The target is a Chitinophagaceae protein annotated as phosphoribosylpyrophosphate synthetase, possibly a single domain of it. Its site spans strands, loops and helices, mixing hydrophobic side chains with acidic and other polar ones.

Target sequence: MQQNEMNTLSEVLENLKNRSCDVEFLWNENSLVAGGKNYEPQSLQIIKTYRFEGDSNPDDSAILYVLKTNDGVIGYSLDSYGANLNYDEAYNNFIRQIPISGHNEQLKFEL

Starting antibody Fv: VH: QVQLVQSGAEVKKPGASVKVSCKAFGYNFTLTRIHWVRQAPGQGLEWVGWIFIIAGKINYAQKFQGRVTMTRDTSISTAYMELSRLRSDDTAVYYCARSLLGGIILDIWGQGTMVTVSS VL: DIQMTQSPSSVSASVGDRVTIACRASESSNNFLNWYQQRPGKAPQLLIYATKNLQSGVPSRFSGSGSGTDFTLTINSLQPEDFATYYCQQFGESQNTFGGGTKLEIK

Predicted structure:
Amino acid sequence: MQQNEMNTLSEVLENLKNRSCDVEFLWNENSLVAGGKNYEPQSLQIIKTYRFEGDSNPDDSAILYVLKTNDGVIGYSLDSYGANLNYDEAYNNFIRQIPISGHNEQLKFEL
Amino acid sequence: QVQLVQSGAEVKKPGASVKVSCKAFGYNFTLTRIHWVRQAPGQGLEWVGWIFIIAGKINYAQKFQGRVTMTRDTSISTAYMELSRLRSDDTAVYYCARSLLGGIILDIWGQGTMVTVSS
Amino acid sequence: DIQMTQSPSSVSASVGDRVTIACRASESSNNFLNWYQQRPGKAPQLLIYATKNLQSGVPSRFSGSGSGTDFTLTINSLQPEDFATYYCQQFGESQNTFGGGTKLEIK
Repeated sequence: MQQNEMNTLSEVLENLKNRSCDVEFLWNENSLVAGGKNYEPQSLQIIKTYRFEGDSNPDDSAILYVLKTNDGVIGYSLDSYGANLNYDEAYNNFIRQIPISGHNEQLKFEL
Repeated sequence: QVQLVQSGAEVKKPGASVKVSCKAFGYNFTLTRIHWVRQAPGQGLEWVGWIFIIAGKINYAQKFQGRVTMTRDTSISTAYMELSRLRSDDTAVYYCARSLLGGIILDIWGQGTMVTVSS
Repeated sequence: DIQMTQSPSSVSASVGDRVTIACRASESSNNFLNWYQQRPGKAPQLLIYATKNLQSGVPSRFSGSGSGTDFTLTINSLQPEDFATYYCQQFGESQNTFGGGTKLEIK
């Protein structure tokens, strides 16, 4: 497990759980899904991005996106990098289309 | 060399518990889910549940609520499934399988563990 | 829970034949469907993910299609190694469901 400057992935996930912001958005090869609903990029905002890098192995790298939906759900999408884990360009292109939230909202997730 | 290797066959009496292990090799175990799927002799596949390794988050099939416990030890890259109060109809091969984060696809499967429950 | 019904439960075919296996969900969930192949005495292997995408290393004679509640797996020009049991699987957020399987036997 790698960590950024202040937090490990485990610490971030625990913090999200404690704040009731731990709904997981799963990638179904077309859209992000939570609670049986499909979300398109225009119905989401990226509140915060956490990057975690491996010490000596790129397979340990991950990115966690904290997402907010237009209907008020806050959760995350976790993207792991690895030689044996496949994310396609569709996921990356989907994430790039999601707008970044305003400064005040981002500050709520500063750790 | 990505693989899941499971513990050996078990023979149990009704009422006992069994704990099956699933050790991961060749990939980052903590960034995945491990699913457990069983198959009774001559029957189809039955999903038992999953564990999201890094978070420790659990999701059990309704049928197994109250009898199954899924755990992991990240220091040895190993997931466990324990099934209690065994009955003869729990006789099955128990598979572990991983899924990718952000997806729900079971892309790597263990070799299976035969659990036999008999008097 | 979503129930997955596969048909037929078994099929006999010859090398070179074209075979279609159906999978039906009890309700539409907009979830995609995965297919697994299980050879006798072996663990299942991922064949097709998200309805139509071939897993790496899977021959192009396999294809998947469908939407809503109705999905199919097609094998063109069967080979000896294709005689196996095939399972569909739909993953919901709270529950996962496999179909009952379709056993493909040599005629």

All structures and outcomes here are computed rather than measured, so real binding may differ. Numbering is sequential along each chain; binder residues are marked VH or VL, and unmarked residues are the target's. Each mutant is made from and compared with the reference, the best design so far.

VH Thr32, in CDR-H1, has no consistent target contact. What does T32W do?

Prediction: The mutant underperforms in silico and cannot be placed reliably on the target. The bulky indole may disturb the loop.

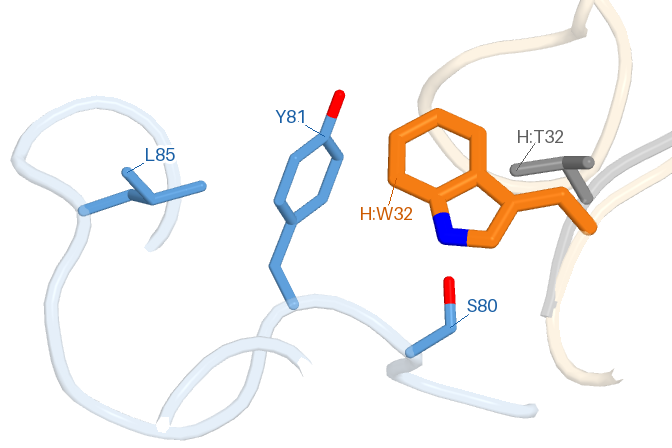
VH T32W near Ser80, Tyr81 and Leu85, with the old side chain gray, the new one orange and target residues blue. Dashes in these pictures mark polar contacts in a single prediction; only those that persist from model to model count as bonds in the text.

VL Asn30, in CDR-L1, grazes Asn28 and Asn38. How does N30T compare?

Prediction: It brings a predicted gain and becomes the reference. The threonine's backbone hydrogen-bonds to Asn28, and the residue rests against Val33 and Asn38. Its methyl group probably suits this partly nonpolar patch.

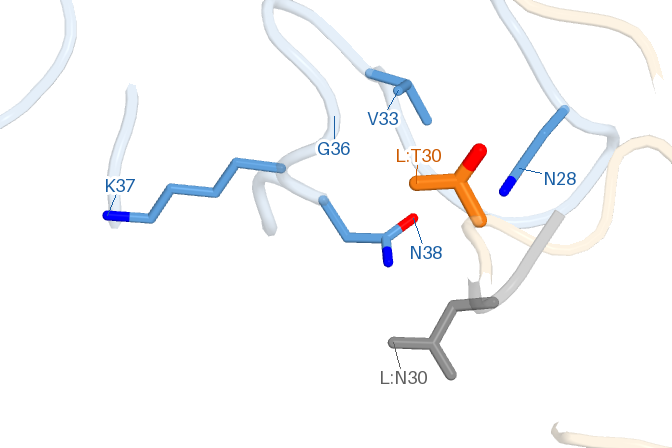
VL N30T beside Asn28, Val33 and Asn38.

VH Leu101, in CDR-H3, lies against Leu78. What follows from L101F?

Prediction: A predicted loss follows. The ring meets Trp27 instead, suggesting that leucine fits Leu78 better.

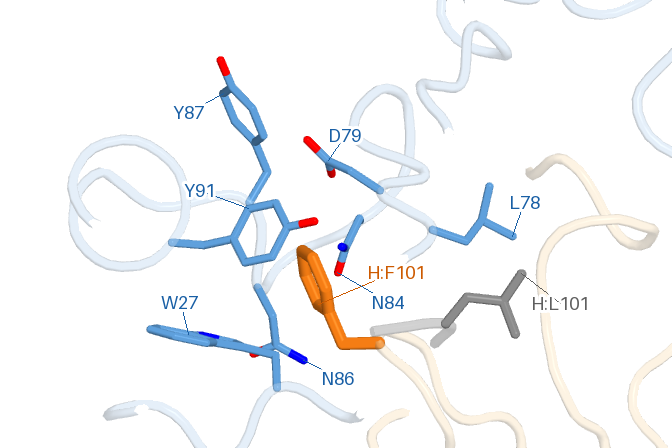
VH L101F with Trp27, Leu78 and Tyr87.

VH Leu31 in CDR-H1 contacts Asp60 and Ser80, while VH Ile104 in CDR-H3 contacts Leu26. What if L31D and I104A come together?

Prediction: The predicted loss is large, and no dependable complex emerges. Aspartate may be repelled by Asp60, and alanine may uncover Leu26, but their effects cannot be separated.

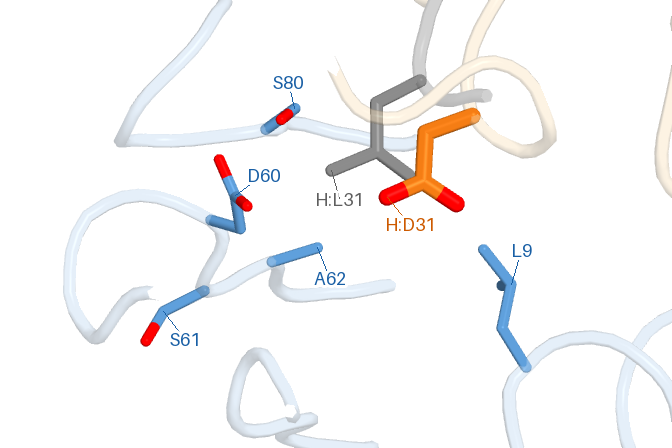
VH L31D near Asp60, Ala62 and Ser80.

VH Ile54, in CDR-H2, touches the helical Leu9. How does I54M fare?

Prediction: It underperforms badly in silico, leaving the binding mode uncertain. A compact, beta-branched side chain may fit this helix better than flexible methionine.

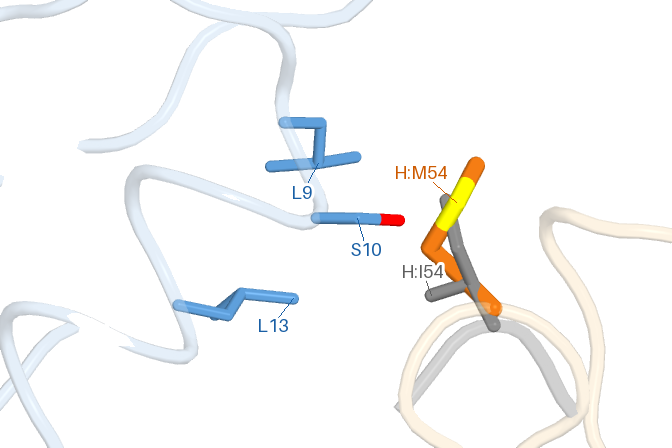
VH I54M beside Leu9, Ser10 and Leu13.

VH Gly102, in CDR-H3, hydrogen-bonds through its backbone to Tyr87 and to the Trp27 backbone. What does G102S do?

Prediction: The result is a tie, so the reference stays. Serine only brushes Leu26 and Trp27, while VL Glu93 gains contact with Gly35, perhaps offsetting the lost bonds.

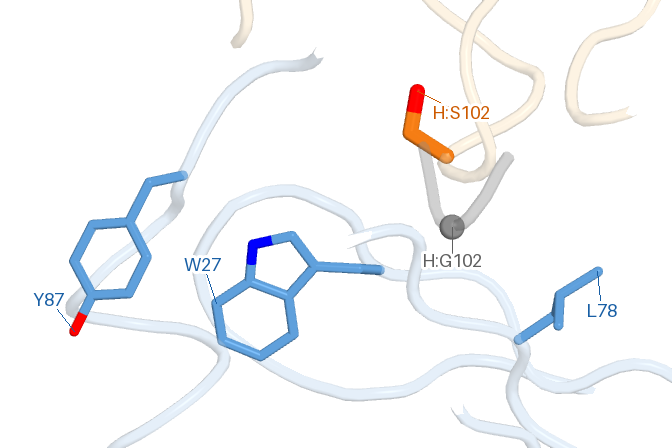
VH G102S with Trp27, Leu78 and Tyr87.

VH Phe52, in CDR-H2, rests on Leu78, and VL Thr30 engages Asn28, Val33 and Asn38. What comes of VH F52L with VL T30S?

Prediction: The mutant is about level and is not kept. Leucine still reaches Leu78, and serine retains only Val33. New contacts, VH Leu100 with Leu85 and VH Leu101 with Ser80, may compensate.

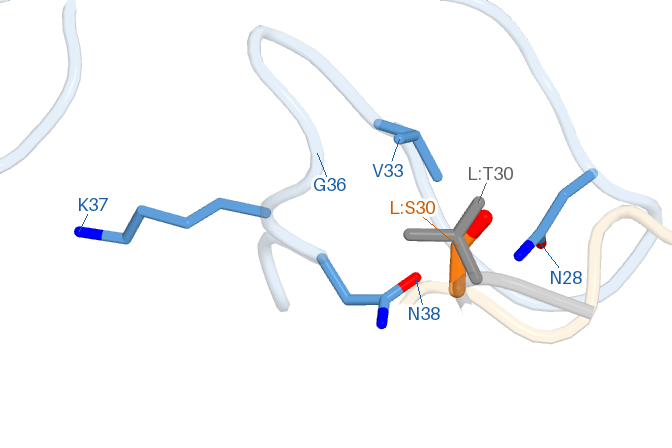
VL T30S beside Asn28, Val33 and Asn38.

VH Leu31 contacts Asp60 and Ser80, and VL Phe32, in CDR-L1, contacts Asn28. How does VH L31V with VL F32Y compare?

Prediction: The pair gives a large predicted loss, with no trustworthy placement. Valine's shorter reach or tyrosine's added hydroxyl could be responsible, or both.

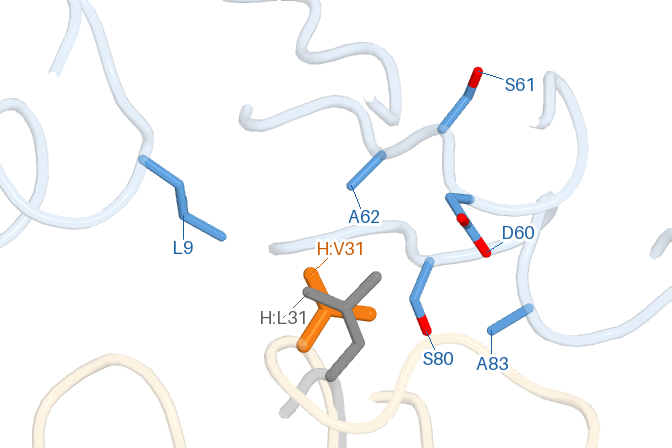
VH L31V near Asp60, Ala62 and Ser80.

VL Tyr49, a framework residue, lies against Glu29. What happens with Y49V?

Prediction: Little changes in silico, and the reference stands. Valine still meets Glu29, and VL Phe32 picks up Asn30, so the tyrosine ring seems dispensable.

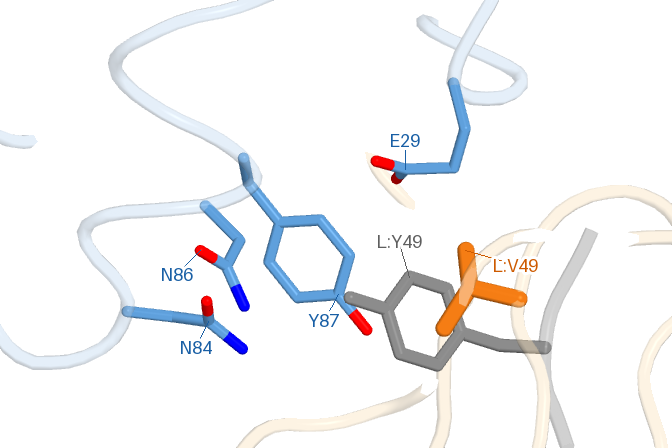
VL Y49V with Glu29, Asn86 and Tyr87.

VH Arg33, in CDR-H1, forms a salt bridge with Glu24. What is the effect of R33Y?

Prediction: The mutant underperforms by a wide margin in silico, and its docking is unresolved. The likely cause is that neutral tyrosine cannot supply the charge pair.

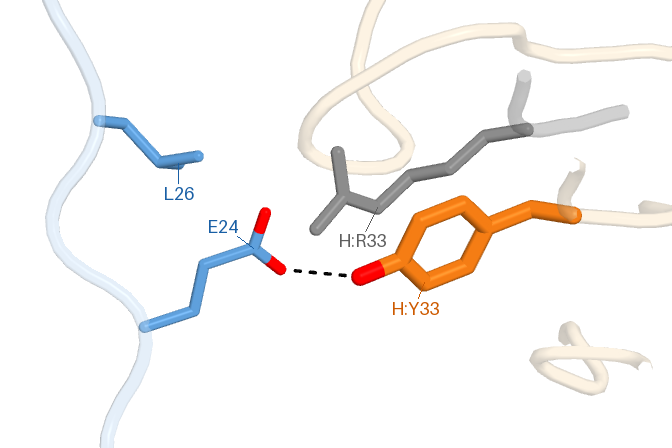
VH R33Y beside Glu24 and Leu26.

What if the same partner of Glu24 takes the edit VH R33I?

Prediction: Here too the predicted loss is large, without a reliable complex. Both an aromatic and an aliphatic replacement fall short, pointing to arginine's charge and reach.

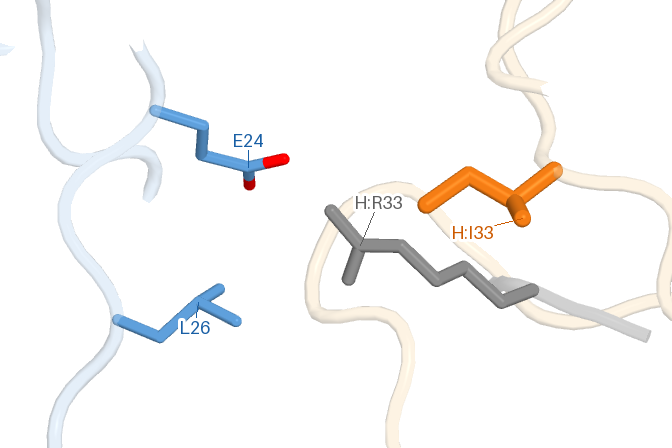
VH R33I beside Glu24 and Leu26.

VH Phe52 leans on Leu78. How does F52S fare?

Prediction: It underperforms in silico, and its contacts cannot be assigned. Serine is probably too short to cover Leu78, which leucine still reaches.

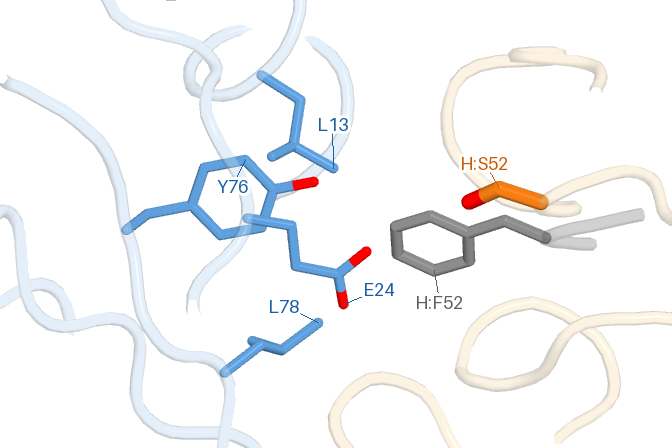
VH F52S with Glu24, Tyr76 and Leu78.

VL Glu93, in CDR-L3, makes no persistent target contact in the reference. What does E93S do?

Prediction: A large predicted loss results, with no settled binding mode. The contacts do not explain it.

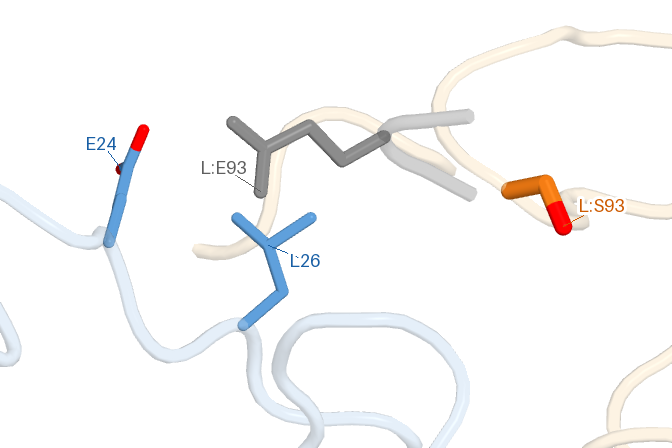
VL E93S, laid onto the reference's pose, near Glu24 and Leu26.

VH Gly102 makes backbone bonds to Trp27 and Tyr87, and VL Asn53, in CDR-L2, skims Glu29. What comes of VH G102K with VL N53K?

Prediction: The mutant far outperforms the reference in silico, and both edits are carried forward. VH Lys102 makes backbone-to-backbone hydrogen bonds with Trp27 and Leu78, lies along Trp27 and Tyr91, and forms salt bridges with Asp79 and Asp88. Elsewhere, VH Leu31 gains Met6 and VH Ile105 gains Glu29. Lysine's long, positively tipped chain plausibly suits this aromatic, acidic patch. VL Lys53 still only skims Glu29, but neither edit is tested alone, so the credit belongs to the pair.

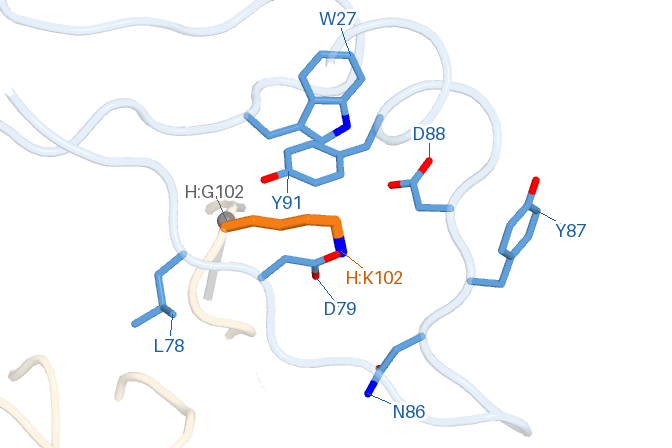
VH G102K among Trp27, Asp79, Asp88 and Tyr91.

VH Leu100, in CDR-H3, has only a glancing contact with Asn86. How does L100N compare?

Prediction: It gives a predicted loss. Asparagine meets Leu85, but VL Glu93 loses contact with Gly36. A polar amide may be a poor neighbor for Leu85.

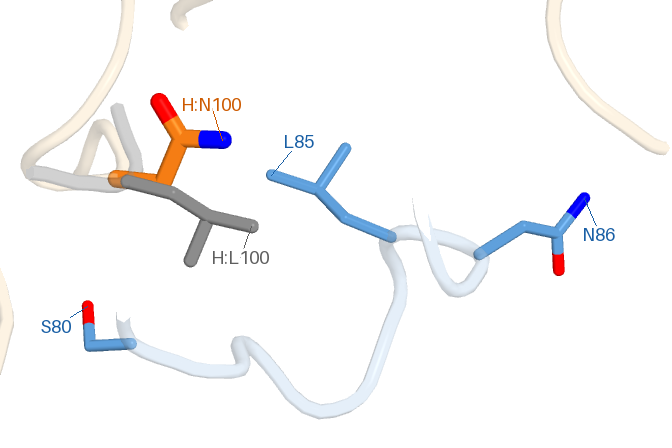
VH L100N near Ser80, Leu85 and Asn86.

VH Phe52 now sits against Glu24, Tyr76 and Leu78. What follows from F52R?

Prediction: The mutant outperforms the reference in silico and replaces it. Arginine keeps the Leu78 contact, hydrogen-bonds to Tyr76 and forms a salt bridge with Glu24, probably matching this mixed surface better than a plain ring. VH Lys57 also pairs with Glu24, VH Arg98 bonds to the Asn84 backbone, and VH Leu31 trades Ala62 for Leu85. VH Lys102 loses its bridge to Asp88, and VL Glu93 its packing against Gly36.

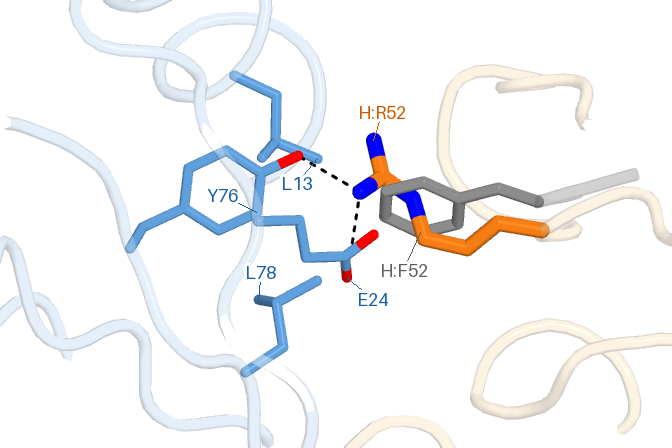
VH F52R with Glu24, Tyr76 and Leu78.

VH Ile54 touches Leu9 and Leu13, while VL Glu93 now lies against Ala34 and Gly35 and bonds to the Gly35 and Gly36 backbones. What happens with VH I54V plus VL E93N?

Prediction: The two designs are about even, and the reference is retained. Valine, also beta-branched, keeps both leucine contacts. Asparagine merely grazes Gly36, so glutamate's bonds appear inessential here, and the earlier serine result remains unexplained.

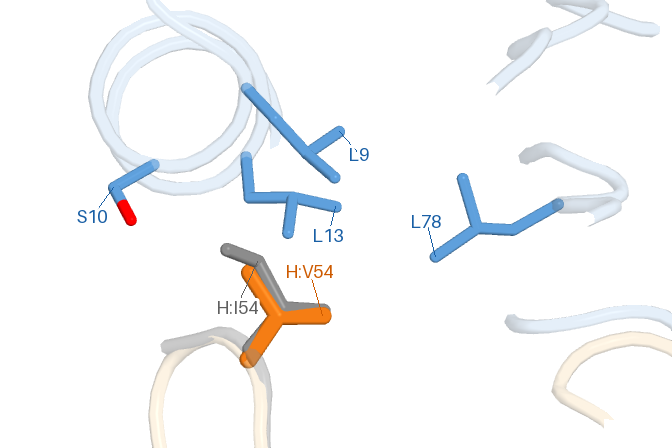
VH I54V beside Leu9, Leu13 and Leu78.

The best design overall carries VH F52R, VH G102K, VL N30T and VL N53K. It far outperforms the start in silico, with a confidently modelled interface.

Final sequence: VH: QVQLVQSGAEVKKPGASVKVSCKAFGYNFTLTRIHWVRQAPGQGLEWVGWIRIIAGKINYAQKFQGRVTMTRDTSISTAYMELSRLRSDDTAVYYCARSLLKGIILDIWGQGTMVTVSS VL: DIQMTQSPSSVSASVGDRVTIACRASESSTNFLNWYQQRPGKAPQLLIYATKKLQSGVPSRFSGSGSGTDFTLTINSLQPEDFATYYCQQFGESQNTFGGGTKLEIK

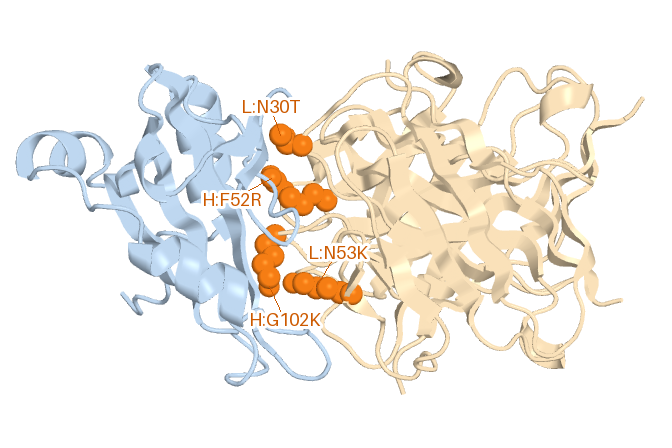
The final complex, with the target pale blue, the binder pale orange and side chains that differ from the start as orange spheres.

Against this target, the predictions favor long, positive side chains facing acidic residues. Glu24 takes arginine at VH 33 and VH 52, supported by VH Lys57. Lysine at VH 102, introduced alongside VL Lys53, reaches Asp79 while lying against Trp27 and Tyr91 and pairing with the target's backbone.

Around these charges, the predictions favor closely fitted nonpolar contacts: a beta-branched residue at VH 54 for Leu9 and Leu13, leucines at VH 31, 100 and 101, and enough length at VH 52 to cover Leu78. Threonine is preferred to asparagine at VL 30. They argue against removing the charge at VH 33, placing aromatic bulk at VH 32 or 101, and using methionine at VH 54, asparagine at VH 100, or serine at VH 52 or VL 93.